# A nanobody against a Paenibacillus DUF2004 protein

This site posed a problem of mixed chemistry. On the target, a DUF2004 domain-containing protein from Paenibacillus, aromatic and aliphatic side chains lay among acids, arginines and loop backbone. A binder had to cover the nonpolar surface while leaving the polar groups with partners or access to water. All structures and binding outcomes here were computed, not measured.

Target sequence: MTLFEELVNLLGNNVEIATIEGTEKLFQAFVEKYPVTRWGRIDWGVLKEKYETASIEGAAEIIDTKLKNSRLQKVNVLWNYSDAPSVQVELDQVINFIDDFITVGSDTWIVGLDFSFVIEFFHEGEITLGFLSL

Starting nanobody: QVQLAESGGGLVQPGGSLRLSCSASGGIFILNEMGWYRQAPGKQRELVASIGAGTGGKTNYADSVKGRFTISRDNVEKRVYLEMNNLKPEDTAVYYCNAFISGGEYWGQGTQVTVSS

Co-folded model of the target and the binder:
Amino acid sequence: MTLFEELVNLLGNNVEIATIEGTEKLFQAFVEKYPVTRWGRIDWGVLKEKYETASIEGAAEIIDTKLKNSRLQKVNVLWNYSDAPSVQVELDQVINFIDDFITVGSDTWIVGLDFSFVIEFFHEGEITLGFLSL
Amino acid sequence: QVQLAESGGGLVQPGGSLRLSCSASGGIFILNEMGWYRQAPGKQRELVASIGAGTGGKTNYADSVKGRFTISRDNVEKRVYLEMNNLKPEDTAVYYCNAFISGGEYWGQGTQVTVSS
Repeated sequence: MTLFEELVNLLGNNVEIATIEGTEKLFQAFVEKYPVTRWGRIDWGVLKEKYETASIEGAAEIIDTKLKNSRLQKVNVLWNYSDAPSVQVELDQVINFIDDFITVGSDTWIVGLDFSFVIEFFHEGEITLGFLSL
Repeated sequence: QVQLAESGGGLVQPGGSLRLSCSASGGIFILNEMGWYRQAPGKQRELVASIGAGTGGKTNYADSVKGRFTISRDNVEKRVYLEMNNLKPEDTAVYYCNAFISGGEYWGQGTQVTVSS
């Protein structure tokens, strides 16, 4: 059983799994909104509003401060792992089970459905949040 | 694990054209920087062209091929192309597809291009 399959079993009916094609379309839309570097991560140097944190608790505090919508909003979760399709889930579920989400791939992106924000968990341990004015 | 496979090499006369293709599997293709390198006998491997990650990725070319070679990518089919026009004997080399992604650099096995009258 893969770590992705374990995560899906944990979440049960609270998770919606994209198709492979849907995942690819989501990645295409993602990179159009959040430019990436040659290393396959968001080019944080070009984003105007961004925040770095060392901890999940710090990330949650920033989310609570910056997002006017509740944590019940849906987000897409993208992994840097070709065998894991993206999933759609409530942000609260991602925060509550964050360790199970971030172990699925080398990098994890949590993206608002309208792409107005992103949380990047980079494989070197950096956590960065970005916000777009839309 | 990213795997790369080149095709389209061969023998061509000076002034001719070839199109190289590289198929990629594994990884998330749109996140890769892709490139073509070449190695002629007795020489070091050199960059020919590169194309950045994402849609509309920035291209870069070696001075020796500017205006003659064009790199492109097809993110749906997960392929990278090198269109080579006005080929010269100096272009004779093994051409390698290259991918650079977070945590790794990957190479194909190479395809021979020979430009000879």

Residues are numbered sequentially along each chain, not by an antibody scheme. Each round edited the incumbent, the best nanobody so far.

## CDR1 and the helical face

Round 1, Gly26Phe/Ile28Thr/Leu31Met/Glu33Lys, came out far behind the starting design in the prediction. No reliable pose emerged. The binder's Ile28 had rested against target Phe27, Asn80 and Ser82, its Leu31 against Val36 and Trp109, and its Glu33 had formed a salt bridge with Arg38. Reversing that charge and making position 28 more polar were both plausible costs, though neither was isolated.

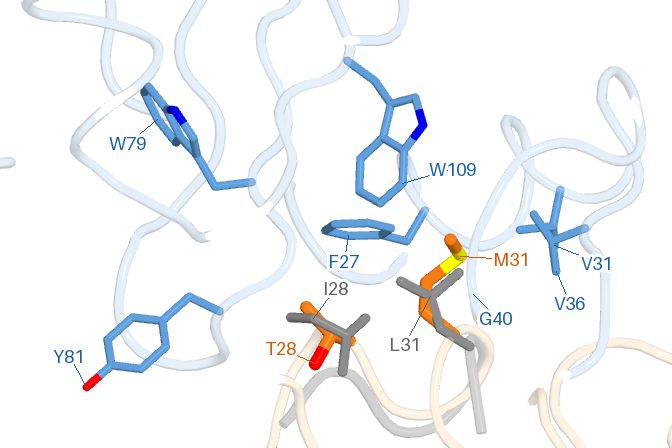
Leu31Met and Ile28Thr near target Phe27, Val36 and Trp109, with old side chains gray, new ones orange and target residues blue. Throughout, dashed lines are the polar contacts of just the one model drawn; some don't hold up in repeat predictions, and the text doesn't count them.

In round 2, Gly27Asn/Ile30Phe/Leu31Phe/Phe100Leu left the prediction about level. The pose shifted. Binder Asn27 hydrogen-bonded to the backbone of target Trp79, Ser82 and Ala84, and the phenylalanine at 31 spread over target Phe27, Phe30, Val31 and Trp109. Binder Leu100 kept its predecessor's contacts, but Ile28 lost target Phe27 and Ser82. The added contacts brought no net advantage.

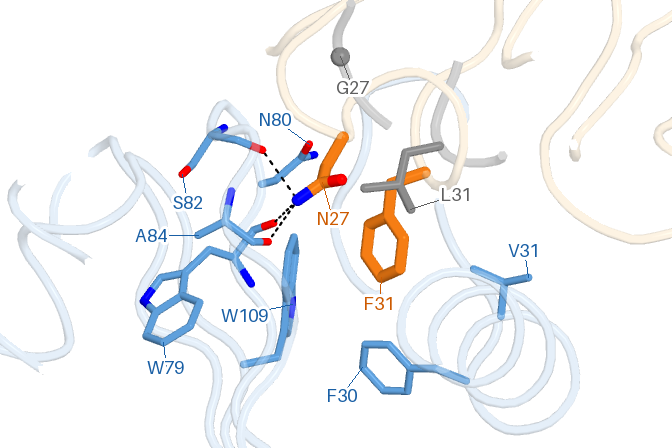
Leu31Phe and Gly27Asn with target Phe30, Val31, Trp79, Ser82, Ala84 and Trp109.

Ile30Val, in round 3, was about as likely to bind as the incumbent, by the model. Valine retained target Gln28 and Val31 and added Phe27, suggesting that a smaller branched hydrocarbon served equally well. The starting design stayed.

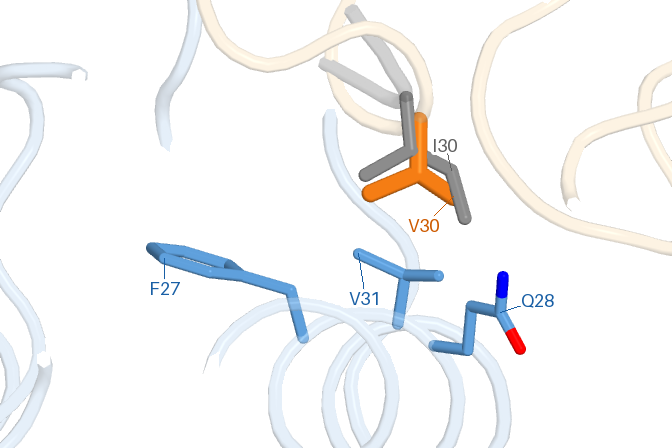
Ile30Val beside target Phe27, Gln28 and Val31.

Round 4 tried Gly27Tyr, which came out ahead in the prediction and became the incumbent. Glycine had made a backbone hydrogen bond to target Ser82, whereas tyrosine only grazed that residue. The contacts did not explain the gain.

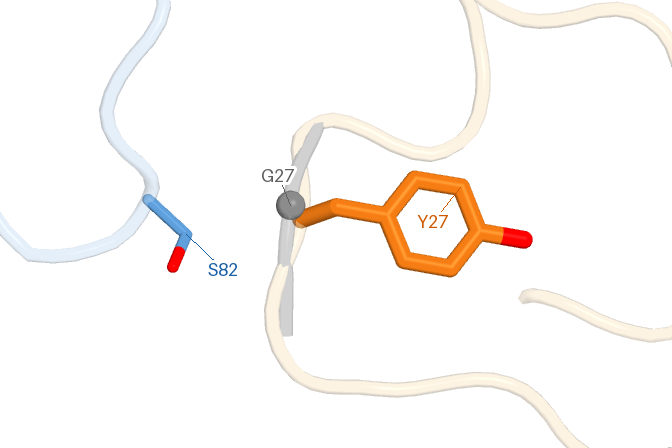
Gly27Tyr beside target Ser82.

With Leu31Phe/Phe100Glu, round 5 was far less likely to bind, by the model. It produced no dependable pose. Binder Leu31 had lain against target Phe27 and Trp109, and Phe100 against Arg38 and Trp39. Since phenylalanine at 31 had been tolerated in round 2, albeit in other company, suspicion fell more on placing a carboxylate against the tryptophan's ring.

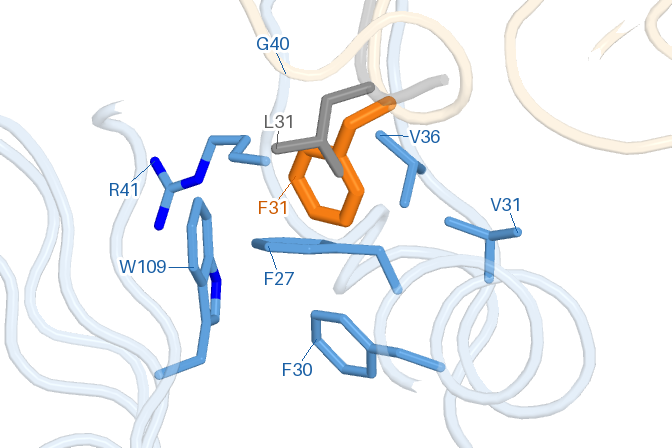
Leu31Phe among target Phe27, Phe30, Val31, Val36 and Trp109.

Round 6 made the single edit Tyr27Asp and fell far behind in the prediction. The tyrosine's light touch on target Ser82 gave way to an unresolved pose. Neutral asparagine had been accepted here in round 2, so repulsion from the target's nearby Asp83 was a reasonable inference.

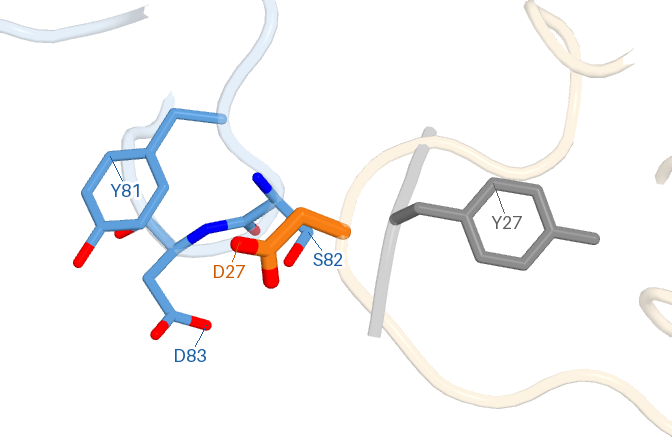
Tyr27Asp, laid onto the earlier design's pose, near target Tyr81, Ser82 and Asp83.

## CDR3 and the loop around target Trp39

Round 7 combined Thr55Asn/Phe100His/Ile101Gly/Ser102Tyr and was more likely to bind, by the model, so all four edits were carried forward. Binder Ser102 had only skimmed target Asn80, Ser106 and His123. Tyr102 made a backbone-to-backbone hydrogen bond with Trp39 and lay against Trp39, Gly40, Arg41, Phe122 and His123, a broad surface suited to a flat ring.

The binder's His100 kept target Trp39 but gave up Arg38, while Asn55 and Gly101 made only glancing contact. Elsewhere, binder Gln1 gained backbone hydrogen bonds to target Ser82 and Asp83, Tyr27 reached Ile20, and Ile28 lost Phe27. Tyr102 looked the likeliest contributor, but the credit belonged to the set.

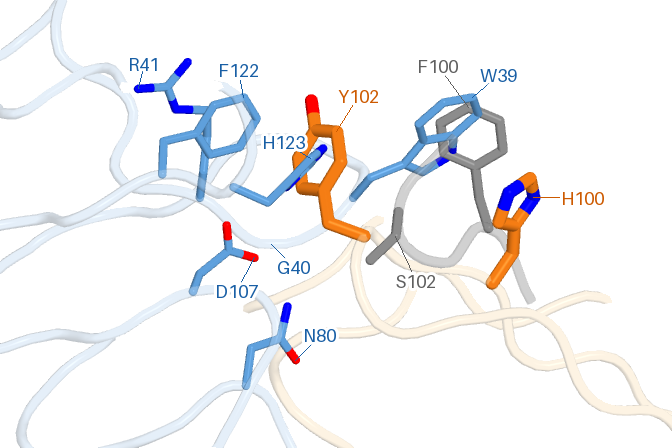
Ser102Tyr and Phe100His with target Trp39, Gly40, Arg41, Phe122 and His123.

The prediction hardly moved for Asn32Arg in round 8, and the edit was dropped. Like the asparagine, arginine merely brushed target Arg38, now also Ser82, and probably remained largely in solvent. A new backbone hydrogen bond between binder Lys58 and target Arg38 yielded no evident benefit.

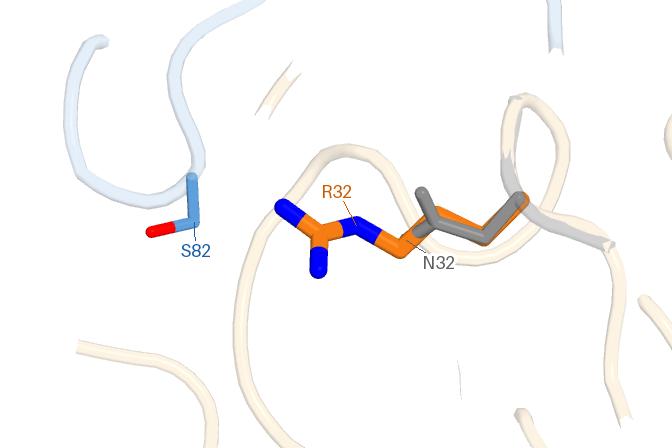
Asn32Arg near target Ser82.

Gly56Ser/Gly103Ser put round 9 ahead in the prediction, and this design became the incumbent. Binder Ser103 settled against target Asn80, which glycine had scarcely reached, while position 56 still had no stable contact. Target Phe27 regained the binder's Ile28 and lost its Ile30. The serines may also have limited loop flexibility, but their effects were not separated.

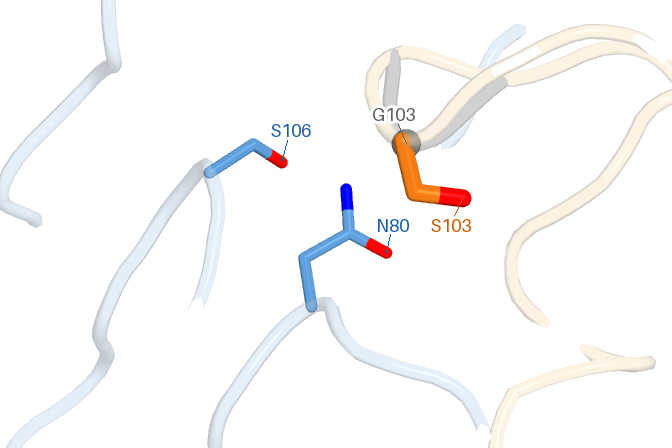
Gly103Ser near target Asn80 and Ser106.

## The three loops across the site

Round 10, Tyr27Gly/Ile28Ser/Asn55Pro/Tyr102Leu, came out far behind in the prediction. In the incumbent, binder Tyr27 by now covered target Ile20, Thr23, Phe27, Asp83, Ala84 and Pro85 and shared a backbone hydrogen bond with Ser82. Glycine gave up nearly all of this. Binder Ser28 kept only Phe27, and Pro55 exchanged a hydrogen bond to target Glu32 for contact with Val31. Leu102 preserved the bond to Trp39 and much of the packing, so the stripped CDR1 seemed the larger cost.

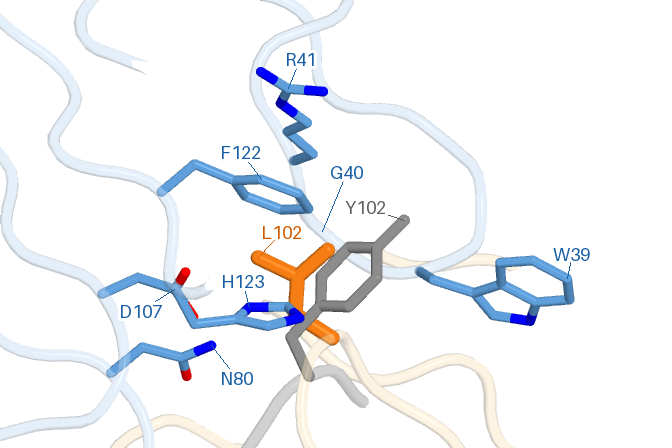
Tyr102Leu with target Trp39, Gly40, Arg41, Phe122 and His123.

The model rated Tyr27Lys/Glu33Gln/Gly52Tyr/Tyr102Leu, in round 11, far less likely to bind. It found no convincing pose. The edits removed two well-packed binder rings, neutralized the partner of target Arg38, and added bulk where Gly52 had just reached that arginine. Any of these could have contributed.

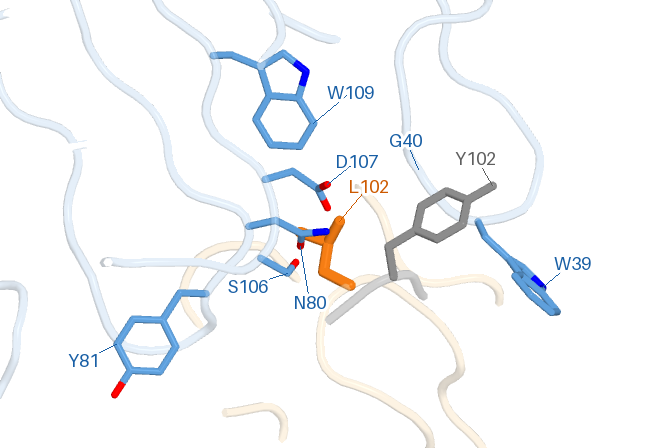
Tyr102Leu, laid onto the earlier design's pose, near target Trp39, Gly40 and Trp109.

In round 12, Gly54Ile alone left the design far behind in the prediction. Glycine in this CDR2 position had grazed target Val36, and isoleucine pressed on Val31. Meanwhile, binder Tyr27 lost Ile20, Asp83 and its backbone bond to Ser82. The branched side chain may have strained the loop or nudged the nanobody out of register.

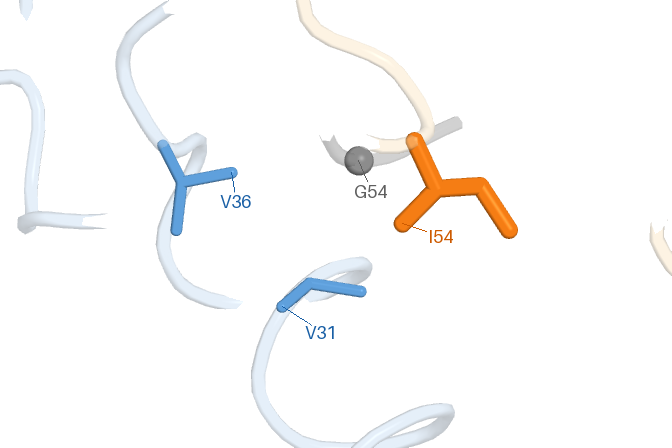
Gly54Ile near target Val31 and Val36.

## Contacts along the helix and the flanking loops

Round 13's Ile30Lys was less likely to bind, by the model. Lysine touched the same target residues, Gln28 and Val31, and formed no salt bridge. Given that valine had been tolerated, the likely cost was partly shielding an unpaired charge from water.

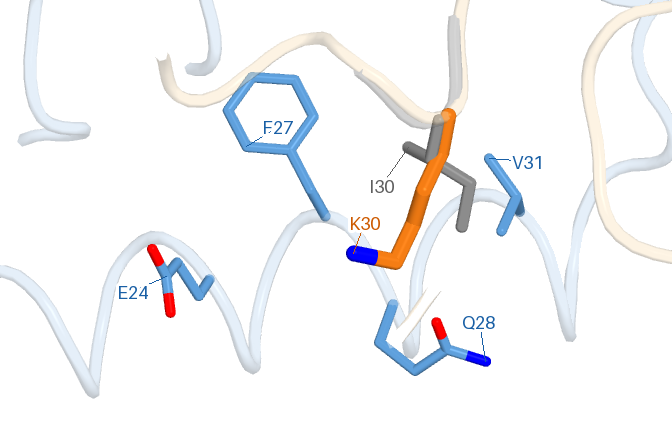
Ile30Lys with target Glu24, Phe27, Gln28 and Val31.

Tyr27Gln/Ile28Gln/Ile30Ala/Tyr102Trp finished far behind in the prediction for round 14. No pose could be trusted. Three binder side chains that had covered the target helix from Ile20 to Val31 became polar or small, which could have sufficed, so tryptophan at 102 could not be judged separately.

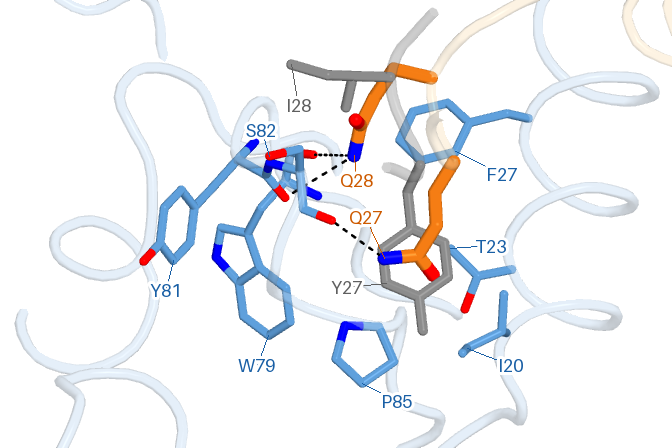
Tyr27Gln and Ile28Gln near target Ile20, Thr23, Phe27, Tyr81 and Pro85.

Round 15 introduced Gly26Arg/Tyr102Arg and was much less likely to bind, by the model. Binder Arg102 gained a salt bridge with target Asp107 and hydrogen bonds to the backbone of Trp39 and Gly40, but lost the ring's packing on Trp39, Gly40 and Arg41. Arg26 made only slight contact, and binder Gln1 and Tyr27 both lost their bonds to target Ser82. The new ion pair apparently could not offset these losses.

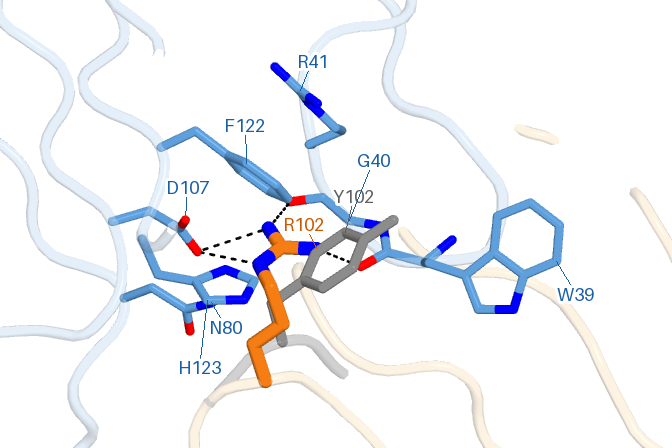
Tyr102Arg with target Trp39, Gly40, Asp107, Phe122 and His123.

For Tyr27Gln/Asn55Arg, round 16, the prediction placed the variant far behind. Binder Arg55 turned the hydrogen bond with target Glu32 into a salt bridge. Gln27 retained Ile20 and Thr23 and bonded to the backbone of Ser82 and Ala84, but lost Phe27, Asp83 and Pro85. Polar bonds seemed a poor trade for aromatic coverage, although either edit could have been responsible.

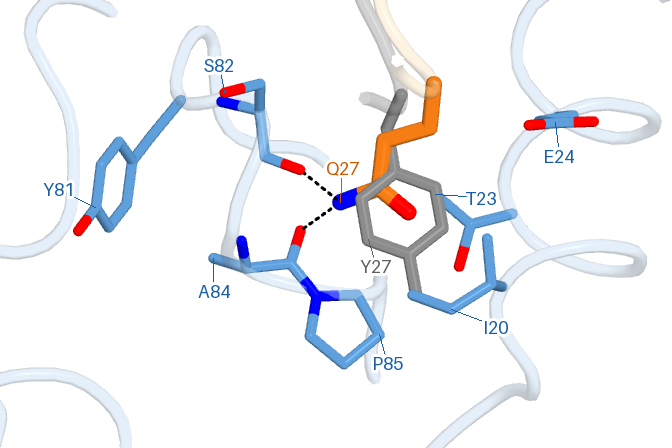
Tyr27Gln with target Ile20, Thr23, Glu24, Ser82, Ala84 and Pro85.

## The whole interface

The best design was that of round 9, carrying Gly27Tyr/Thr55Asn/Gly56Ser/Phe100His/Ile101Gly/Ser102Tyr/Gly103Ser. It came out far ahead of the start in the prediction, with a confidently modelled interface.

Final nanobody: QVQLAESGGGLVQPGGSLRLSCSASGYIFILNEMGWYRQAPGKQRELVASIGAGNSGKTNYADSVKGRFTISRDNVEKRVYLEMNNLKPEDTAVYYCNAHGYSGEYWGQGTQVTVSS

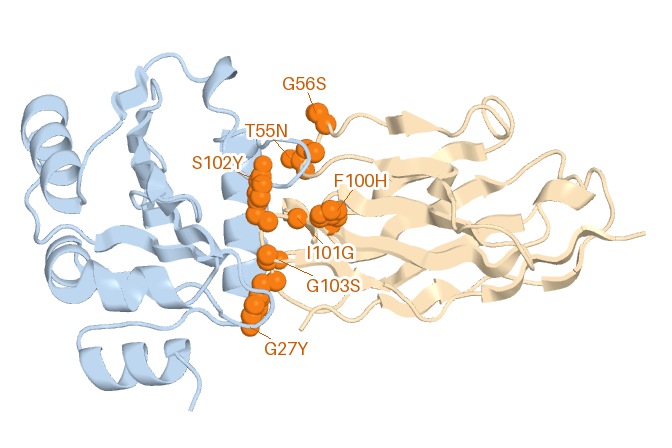
The final complex, with the target pale blue, the binder pale orange and side chains that differ from the start as orange spheres.

The predictions favored a binder tyrosine at each flank: Tyr27 over target Ile20, Phe27 and Pro85, and Tyr102 between the Trp39 loop and Phe122 and His123. Both also made backbone hydrogen bonds, though only Tyr27 was tested alone. Between them, the preferred designs kept nonpolar side chains at binder positions 28, 30 and 31 against target Phe27, Val31 and Trp109.

The favored polar arrangement paired binder Glu33 with target Arg38, Lys78 with Glu24 and Asn55 with Glu32, and set His100 on Trp39 and Ser103 on Asn80. Single edits argued against aspartate at binder position 27, lysine at 30 and isoleucine in place of Gly54. Combined edits suggested, less firmly, avoiding an acid at 100, removal of Glu33's charge, and new salt bridges that came with the loss of an aromatic ring.